Researcher: The target is the NIF system FeS cluster assembly NifU C-terminal domain-containing protein from the Terrabacteria group, and the binder is a nanobody.
Target sequence: MLLGMFEEPRIHRVEVSFVGTPPARRVERASGVSEVVIEGSTLRCLVCGSFQPFIEALGGHEVVDLTSVPVLSPARRTSPPVPRSGGDDDT
Starting binder sequence: QVQLQESGGGLVQAGGSLRLSCAASGQTSRILVMGWFRQAPGKEREFVALIIWSIGATYYADSVQGRFTISRDNAETTVYLQMNSLKPEDTAVYYCAAGRLRYPYRDEYYDYWGQGTQVTVSS

In silico complex, binder last:
């Protein structure tokens, strides 16, 4: 746990509009991403921590627009983050 | 109709630091990503770092992770590349690029390019 994380929002609500079908499965698998919702060519999700896995998940898909807002009271912040060991249980 | 203007290149000793700047002007509302690429003599141009303009998210090549930091001016369409702990292997012409988000680490998907600025790291 780094002190700098309390000075910057850890979670962002992200909305992405695509040309064509959003890469829902790849985005759902990306580290730190949760609550993925698809409406037509638009994908919305939460990104916790680094955006790098999320950006990688968009590869091969053309983005028309991408916006985010920081989440002051994210749904996932009702309890402290729990470190994972021995497996990936972030669904 | 976007113009990119780079500055900040030069000669520096190994272990030193440089800060590159790239200012975008024109129809900047069409820019979703800005980034830096570099090309050493006799090598292909390679990705260095990018920032997603609308959200400030960043991404780095493995070779510069932890040493380089890309940032932006919140008020303007200007990006910076802070280069620390420079190595002779970082010697290259550094190019600023801007474009749409599709394959942001692939140079053929950037629509606008600066002229390049030389960075030379002496051993």
């Amino acid at each position: 746990m780094l002190l700098g994380m309390f000075e910057e929002p850890r979670i962002h609500r992200v909305e992405v509009s695509f040309v064509g079908t959003p890469p829902a499965r790849r985005v759902e698998r990306a580290s730190g991403v949760s609550e993925v919702v698809i409406e037509g060519s638009t994908l919305r999700c939460l990104v916790c921590g680094s955006f790098q896995p999320f950006i990688e998940a968009l590869g091969g898909h053309e983005v028309v627009d991408l916006t985010s807002v920081p989440v002051l009271s994210p749904a996932r912040r009702t309890s402290p983050p729990v470190p994972r060991s021995g497996g990936d249980d972030d669904t | 109709q976007v113009q990119l203007q780079e500055s900040g290149g030069g000669l520096v000793q190994a272990g030193g630091s440089l800060r590159l700047s790239c200012a975008a002007s024109g129809q900047t509302s069409r820019i979703l990503v800005m980034g830096w690429f570099r090309q050493a003599p006799g090598k292909e141009r390679e990705f260095v770092a990018l920032i997603i303009w609308s959200i400030g998210a960043t991404y780095y090549a493995d070779s510069v992770q932890g040493r380089f930091t890309i940032s932006r001016d919140n008020a303007e369409t200007t990006v910076y590349l802070q280069m620390n702990s420079l190595k002779p292997e970082d010697t290259a012409v550094y190019y600023c690029a801007a474009g749409r988000l599709r394959y942001p680490y692939r140079d053929e998907y950037y629509d606008y390019w600066g002229q390049g600025t030389q960075v030379t790291v002496s051993s």
Every verdict on binding here rests on a computer's prediction of the interface, not on a measurement, and the structures are computed too. Residues are numbered sequentially along each chain, not by an antibody scheme. The first variant carries one mutation, Tyr103Ala in CDR3. What does the tyrosine touch, and what follows?

Modeller: In the starting design, which is the first reference, binder Tyr103 lies against target Gly59 and Gly60, in the loop after the target's helix. The mutation is predicted to be harmless: affinity stays about level, and the reference is unchanged. Ala103 only grazes Gly60. The likely reading is that the ring's contact with two glycines, which have no side chains to grip, contributes little.

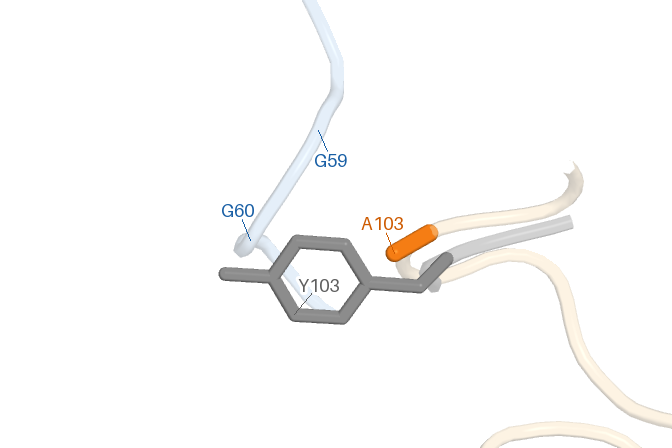
Tyr103Ala, with the old side chain in gray, the new one in orange and target residues Gly59 and Gly60 in blue. Dashes in these pictures mark polar contacts in a single prediction; the text follows the consensus of the predictions, so the two can differ.

Researcher: The next variant combines four mutations: Ile52Lys and Tyr59Val in CDR2, with Arg102Gly and Tyr103Trp in CDR3. What do the original residues do?

Modeller: Ile52 packs against target Ile55 and Leu66. Tyr59 covers Gln52 and Glu56 and hydrogen-bonds to Glu56. Arg102 pairs backbone to backbone with Gly60 and forms a salt bridge with Glu62, while Tyr103 rests on the two glycines. Together, the four mutations are predicted to diminish binding, so none is kept. The model gives no reliable placement for the new residues. Losing the Arg102 charge opposite Glu62 may hurt, but the variant cannot separate that from the other three changes.

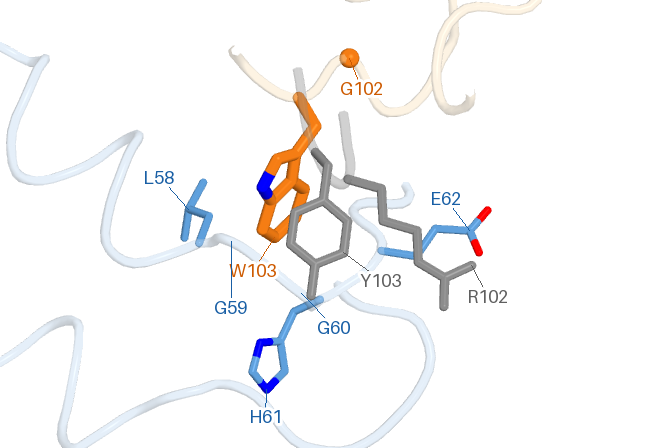
Tyr103Trp and Arg102Gly laid onto the earlier design's pose, near target residues Leu58 to Glu62.

Researcher: Now a single CDR2 mutation on the starting design, Ser54Lys. What is the serine's role?

Modeller: The Ser54 side chain hydrogen-bonds to the backbone of target Leu66, in a strand. With lysine there instead, the variant is predicted to bind better, and it becomes the reference. Lys54 forms a salt bridge with target Asp65, and the backbone of binder Tyr60 gains a hydrogen bond to Gln52. The probable benefit is charge: a positive side chain now meets an acidic one.

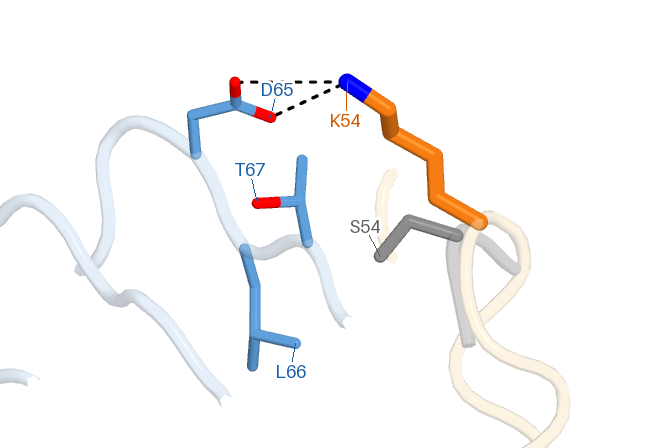
Ser54Lys beside target residues Asp65, Leu66 and Thr67.

Researcher: With Lys54 in place, the next variant adds Arg30Ser and Val33Ala in CDR1, and Tyr103Arg and Glu108Asp in CDR3. Which of those positions meet the target?

Modeller: Only Tyr103, through Gly59 and Gly60. Arg30, Val33 and Glu108 have no steady contact with the target. Predicted affinity falls, and the reference stays as it was. The new side chains cannot be placed with confidence, so the contacts don't explain the loss, and no one mutation can be blamed.

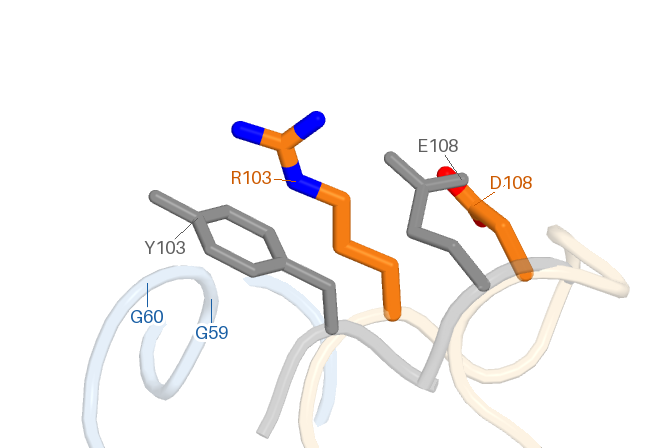
Tyr103Arg and Glu108Asp near target residues Gly59 and Gly60.

Researcher: Next is Leu101His, alone, in CDR3. What does the leucine contribute?

Modeller: Leu101 packs on target Val63, and its backbone pairs with that residue's backbone. The mutation is computed to be neither favorable nor unfavorable, so leucine remains in the reference. His101 keeps the backbone pairing but leans on Glu62 instead of Val63. Binder Tyr105 gains contact with Gly59, while Tyr103 loses its own and Arg102 gives up its backbone bond to Gly60. Gains and losses may roughly cancel.

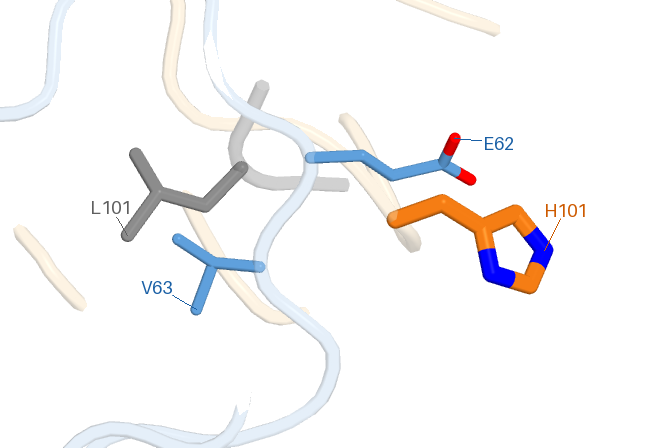
Leu101His, with the old binder laid onto the new pose, beside target residues Glu62 and Val63.

Researcher: Consider Tyr59His in CDR2. What is at stake there?

Modeller: In the current reference, Tyr59 packs on Gln52, Ile55 and Glu56 of the target's helix and hydrogen-bonds to Glu56. Histidine is predicted to be harmful, and the mutation is dropped. His59 bonds to and packs on Gln52 alone, and the Tyr60 backbone bond to Gln52 disappears too. Histidine is more polar than tyrosine, which probably suits the ground near Ile55 less well.

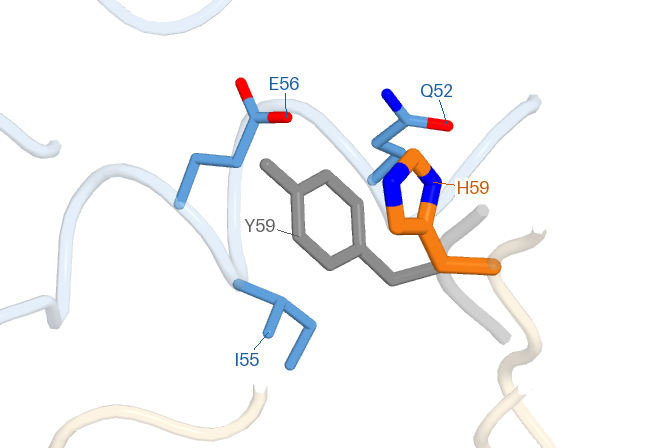
Tyr59His against target residues Gln52, Ile55 and Glu56.

Researcher: Ala57Leu adds bulk elsewhere in CDR2. What does the alanine touch?

Modeller: Ala57 sits against target Phe51, on the helix. The larger side chain is predicted to diminish binding, so alanine stays. Leu57 still packs on Phe51 and reaches Ile55 as well, yet contacts disappear around it: Ile52 loses Leu66, Tyr60 its bond to Gln52, and Arg102 its bond to Gly60. The extra size probably costs more in displaced neighbors than it earns in new greasy contact.

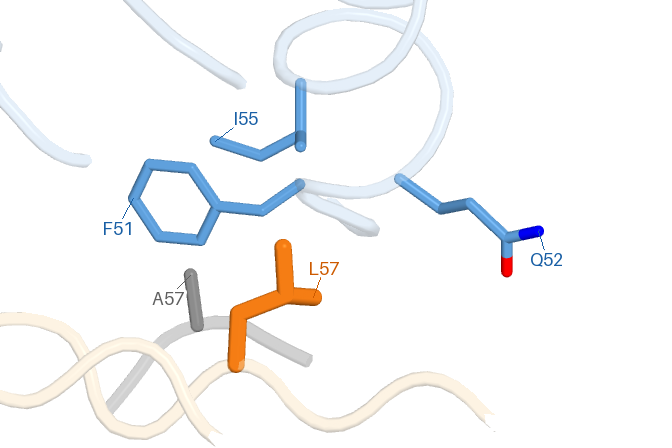
Ala57Leu beside target residues Phe51, Gln52 and Ile55.

Researcher: Another variant has four mutations: Leu32Phe in CDR1, Ile52Phe and Tyr59Asp in CDR2, and Tyr105Arg in CDR3. What do these residues do in the reference?

Modeller: Leu32 packs on Val63, Ile52 on Ile55 and Leu66, and Tyr59 on the helix, with its hydrogen bond to Glu56. Tyr105 has no steady contact. The combination is predicted to bind far worse, and nothing from it is carried forward. No trustworthy placement exists for the new residues. Asp59 would put a negative charge near target Glu56, a plausible source of repulsion, though the other three mutations could matter as much.

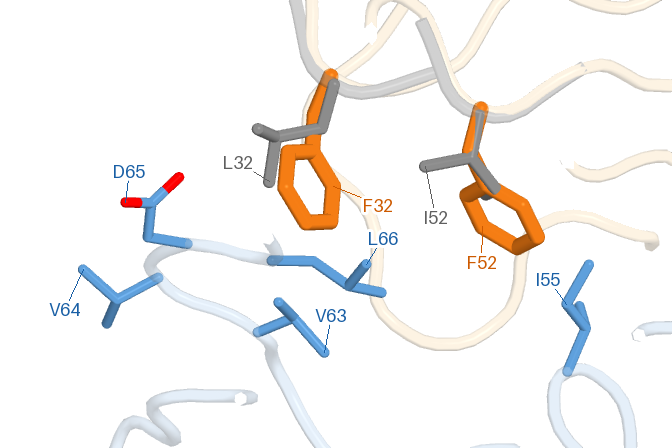
Leu32Phe and Ile52Phe laid onto the earlier design's pose, near target residues Ile55 and Val63 to Leu66.

Researcher: What about Ile55Pro, a single mutation in CDR2?

Modeller: Binder Ile55 packs on target Phe51 and on the strand residues Leu66, Thr67 and Ser68. Predicted affinity falls sharply, and the reference keeps its isoleucine. Where Pro55 settles is uncertain. Proline is rigid and has less nonpolar side chain to offer than isoleucine, so both the loop's shape and its greasy contact may suffer.

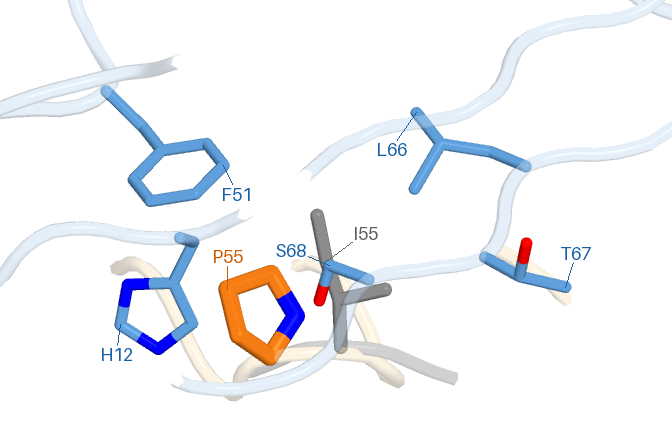
Ile55Pro near target residues His12, Phe51, Leu66, Thr67 and Ser68.

Researcher: Back at position 59, Tyr59Arg would bring a positive charge close to target Glu56. How does that fare?

Modeller: The tyrosine it replaces packs on Gln52, Ile55 and Glu56, and already hydrogen-bonds to Glu56. Despite the opposite charges, arginine is computed to be unfavorable, and Tyr59 is retained. The model does not settle on a pose for Arg59, so no salt bridge can be claimed. As with histidine, a more polar side chain may be a poor match for Ile55.

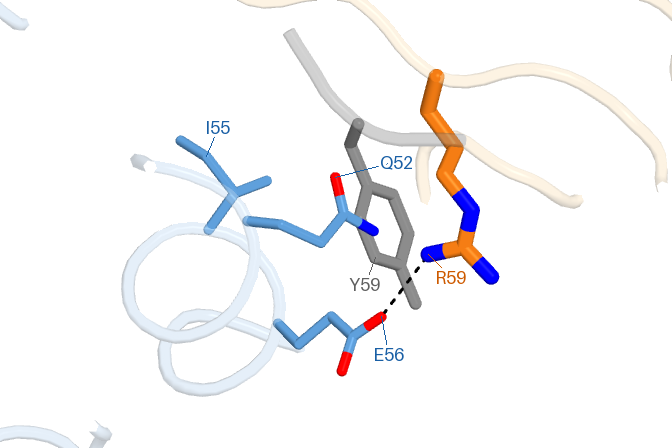
Tyr59Arg near target residues Gln52, Ile55 and Glu56.

Researcher: Tyr103Ile returns to the CDR3 residue that lies on Gly59 and Gly60. Does a branched, greasy side chain change the picture?

Modeller: Hardly: the predicted affinity is about the same, and the reference does not move. The contacts do rearrange. Ile103 packs on Val63, which Leu101 no longer touches; Tyr109 picks up Gly60, and Arg102 loses its backbone bond there. One nonpolar residue seems largely to take another's place on Val63.

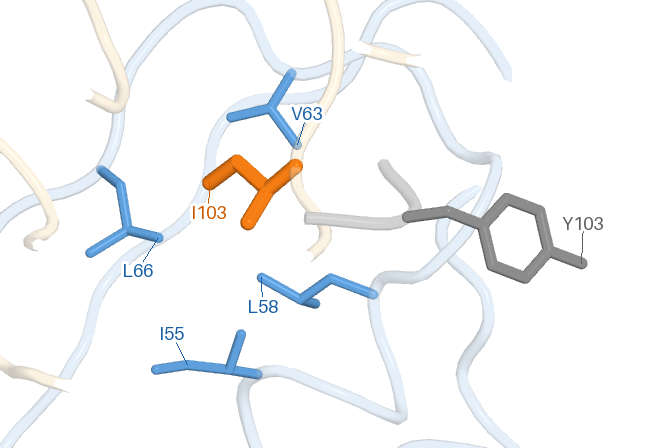
Tyr103Ile, with the old binder laid onto the new pose, near target residues Ile55, Leu58, Val63 and Leu66.

Researcher: Next comes Thr58His in CDR2. Is the threonine part of the interface?

Modeller: Only at its edge, where it brushes target Gln52 and Ile55. The mutation is predicted to be harmless, with no real gain, so it is not adopted. His58 brushes the same two residues just as lightly. A position with so little contact probably has little influence on binding when changed this way.

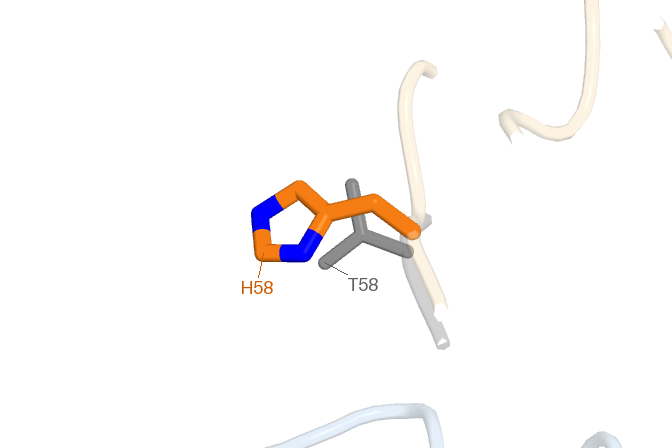
Thr58His, with no target residue close enough to be drawn.

Researcher: The next variant joins Leu32Phe in CDR1, Ala57Leu and Thr58Asn in CDR2, and Arg102Asn in CDR3. What do they replace?

Modeller: Leu32 packs on Val63, Ala57 on Phe51, and Thr58 only skims the helix. Arg102 packs on Gly60 and Glu62, with a backbone pairing to Gly60. The set is predicted to bind worse and is left behind. Its new contacts are not confidently modelled. Ala57Leu is unfavorable by itself, so it may contribute here, and Arg102Asn also removes a positive charge facing Glu62. Their shares remain unknown.

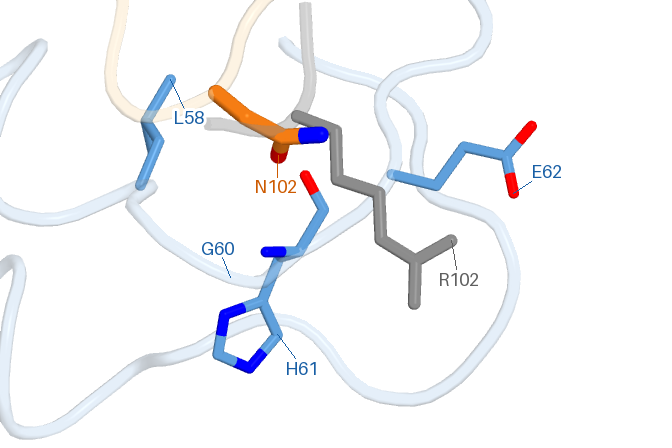
Arg102Asn near target residues Leu58, Gly60, His61 and Glu62.

Researcher: Two CDR2 mutations come together now: Lys54Arg, which keeps the charge, and Tyr59Trp, which keeps an aromatic ring. What happens?

Modeller: Lys54 holds its salt bridge with Asp65, and Tyr59 holds its packing on Gln52, Ile55 and Glu56 plus the hydrogen bond to Glu56. The pair is predicted to diminish binding, so both original residues stay. Neither new side chain has a dependable pose. Tryptophan is larger and lacks tyrosine's hydroxyl, which may matter, but the variant does not isolate it from the change at 54.

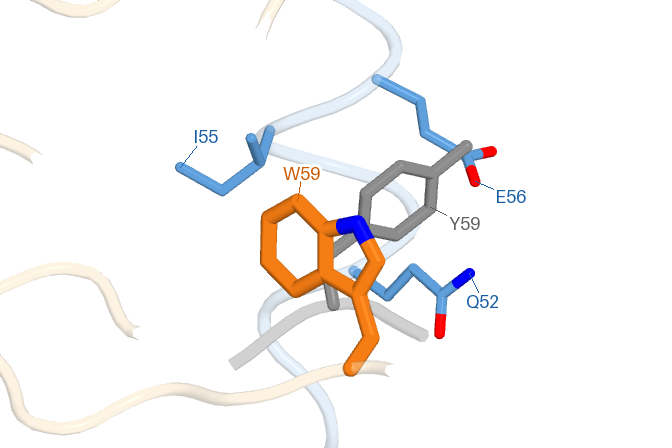
Tyr59Trp near target residues Gln52, Ile55 and Glu56.

Researcher: Ile52Tyr tests position 52 by itself. What does the isoleucine hold?

Modeller: It packs on target Ile55 and Leu66, a nonpolar patch shared by helix and strand. Tyrosine is predicted to be very harmful, and Ile52 remains. The model gives no firm contacts for Tyr52. A bulkier side chain with a polar hydroxyl is probably a poor replacement for compact isoleucine on this patch.

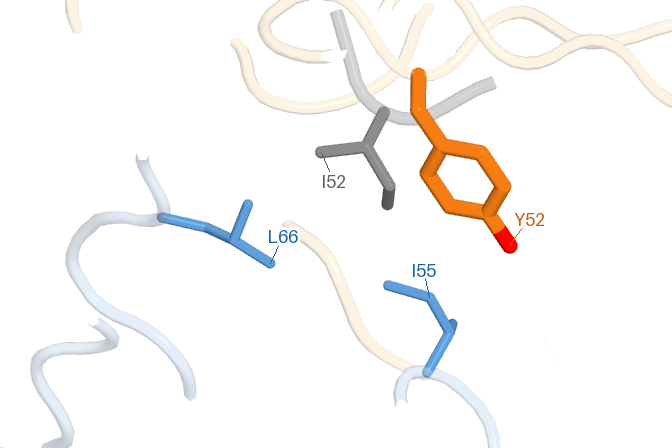
Ile52Tyr against target residues Ile55 and Leu66.

Researcher: Lys54Arg appears again, this time with Tyr103Asp in CDR3. What are the two starting contacts?

Modeller: Lys54 bridges to Asp65, and Tyr103 packs on Gly59 and Gly60. The pair is predicted to boost binding strongly, and both mutations enter the reference. Arg54 keeps the salt bridge. The Asp103 side chain hydrogen-bonds to the backbone of Gly60 while still packing on Gly59. This comes despite losses: Leu32 leaves Val63, and Arg102 drops its backbone bond to Gly60. A small acidic side chain can bond to exposed backbone, which may be the advantage at 103, but the two mutations are not tested apart.

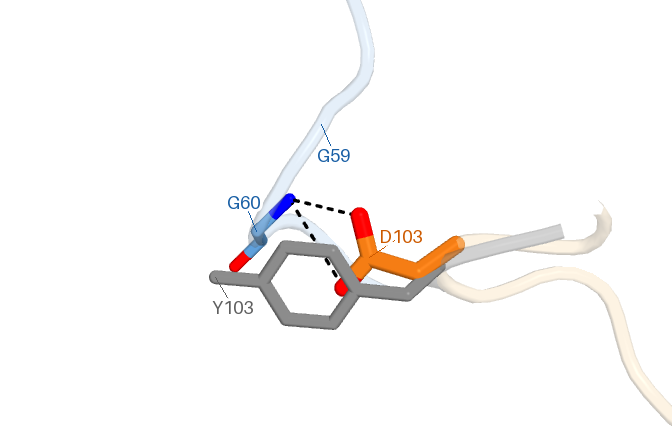
Tyr103Asp beside target residues Gly59 and Gly60.

Researcher: On that new reference, Trp53Leu changes a CDR2 residue. Does the tryptophan touch the target?

Modeller: No steady contact is modelled for it. Even so, predicted affinity rises, and Leu53 is carried forward. Leucine does not touch the target either. The differences lie elsewhere: Leu32 packs on Val63 again, and Leu101 now reaches Leu66. An indirect effect, with the smaller side chain letting neighbors settle differently, is possible, but the contacts do not prove it.

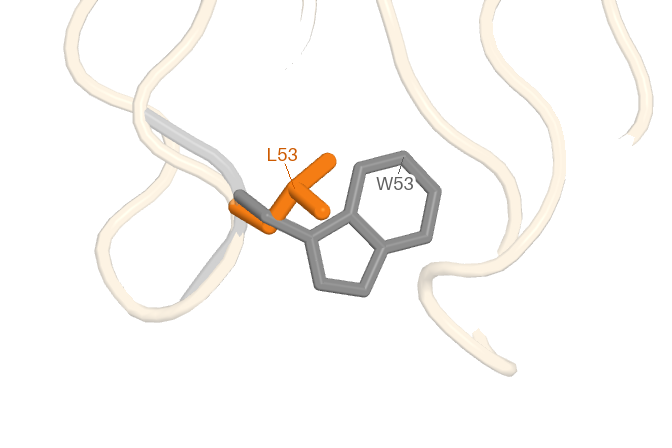
Trp53Leu, with no target residue close enough to be drawn.

Researcher: The following variant has four mutations: Arg54Lys and Tyr59Leu in CDR2, and Arg102Lys and Tyr105Trp in CDR3. What does each residue do beforehand?

Modeller: Arg54 bridges to Asp65. Tyr59 packs on Gln52 and Glu56 and hydrogen-bonds to Glu56. Arg102 packs on Glu62, and Tyr105 just skims Ile55, Glu56 and Gly59. As a group, the mutations are computed to be favorable, and all four join the reference. Lys54 keeps the salt bridge, and Lys102 stays on Glu62. Leu59 loses the hydrogen bond but packs on Gln52, Ile55 and Glu56. Trp105 packs firmly where tyrosine only skimmed, while Asp103 loses its packing on Gly59. The larger aromatic surface at 105 may help, though no single mutation earns the credit.

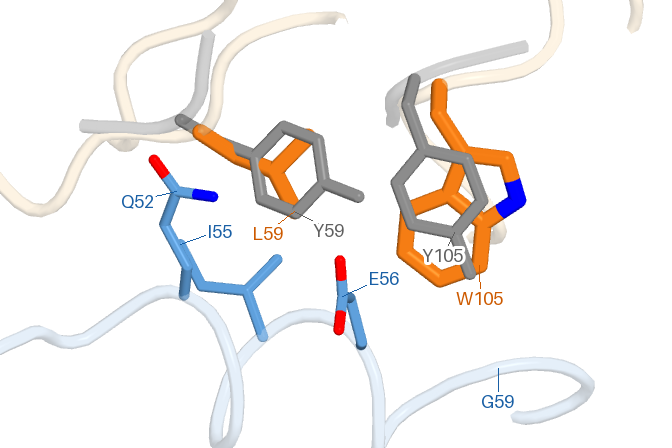
Tyr59Leu and Tyr105Trp near target residues Gln52, Ile55, Glu56 and Gly59.

Researcher: Now Thr58Lys in CDR2 with Leu101Trp in CDR3. What do those two contribute in the updated reference?

Modeller: Thr58 barely meets Gln52 and Ile55. Leu101 packs on Val63 and Leu66 and pairs through its backbone with Val63. The variant is predicted to bind far worse, so neither mutation is kept. Lys58 has no steady contact, yet Trp101 keeps the backbone pairing and packs on Ile55, Leu58, Val63 and Leu66, and Asp103 regains Gly59. The contacts do not explain the drop. They show that more modelled packing need not mean better predicted binding.

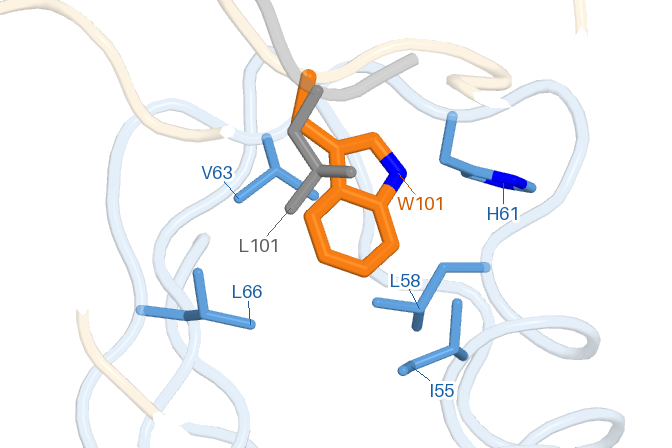
Leu101Trp among target residues Ile55, Leu58, His61, Val63 and Leu66.

Researcher: Which design ends up best overall?

Modeller: The reference that entered that last comparison. It differs from the start by Trp53Leu, Ser54Lys, Tyr59Leu, Arg102Lys, Tyr103Asp and Tyr105Trp, and it is predicted to bind far better than the starting design.
Final binder sequence: QVQLQESGGGLVQAGGSLRLSCAASGQTSRILVMGWFRQAPGKEREFVALIILKIGATLYADSVQGRFTISRDNAETTVYLQMNSLKPEDTAVYYCAAGRLKDPWRDEYYDYWGQGTQVTVSS

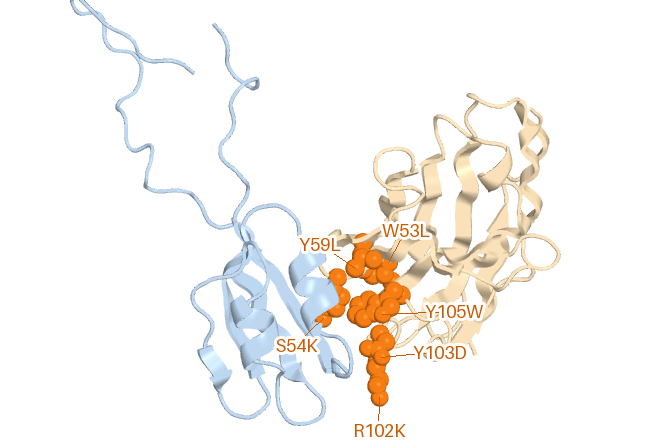
The whole final complex, with the target in pale blue, the binder in pale orange and the side chains that differ from the start as orange spheres.

Researcher: What, then, does this target want from a binder?

Modeller: The predictions favor a compact, greasy CDR2 core. Binder Ile52 covers target Ile55 and Leu66, and Ile55 covers Leu66, Thr67 and Ser68. Tyrosine at 52 and proline at 55 are each strongly unfavorable alone. Position 57, against Phe51, favors small alanine over leucine.

Beside that core, position 54 wants a positive charge for Asp65. Lysine is helpful there on its own; arginine makes the same salt bridge, but its separate effect is unknown. At 59, histidine and arginine are harmful alone, while leucine belongs to a favorable group, so nonpolar contact with the helix looks worthwhile, without being proven the cause.

In CDR3, Leu101 pairs with Val63 through its backbone and adds nonpolar packing. Histidine is tolerated there, but tryptophan appears in a much worse pair. Position 102 faces Glu62, where the favored designs keep a positive residue; glycine and asparagine occur only in unfavorable combinations. Position 103 tolerates alanine or isoleucine, and aspartate, which can bond to the backbone of Gly60, arrives in a strongly favorable pair. Trp105 adds broad contact with Ile55, Glu56 and Gly59, again within a group.

Two cautions remain. Trp53Leu is helpful without touching the target, so residues outside the contact surface can matter. And added bulk is no safe route to improvement: Ala57Leu gains a contact and is still predicted to bind worse.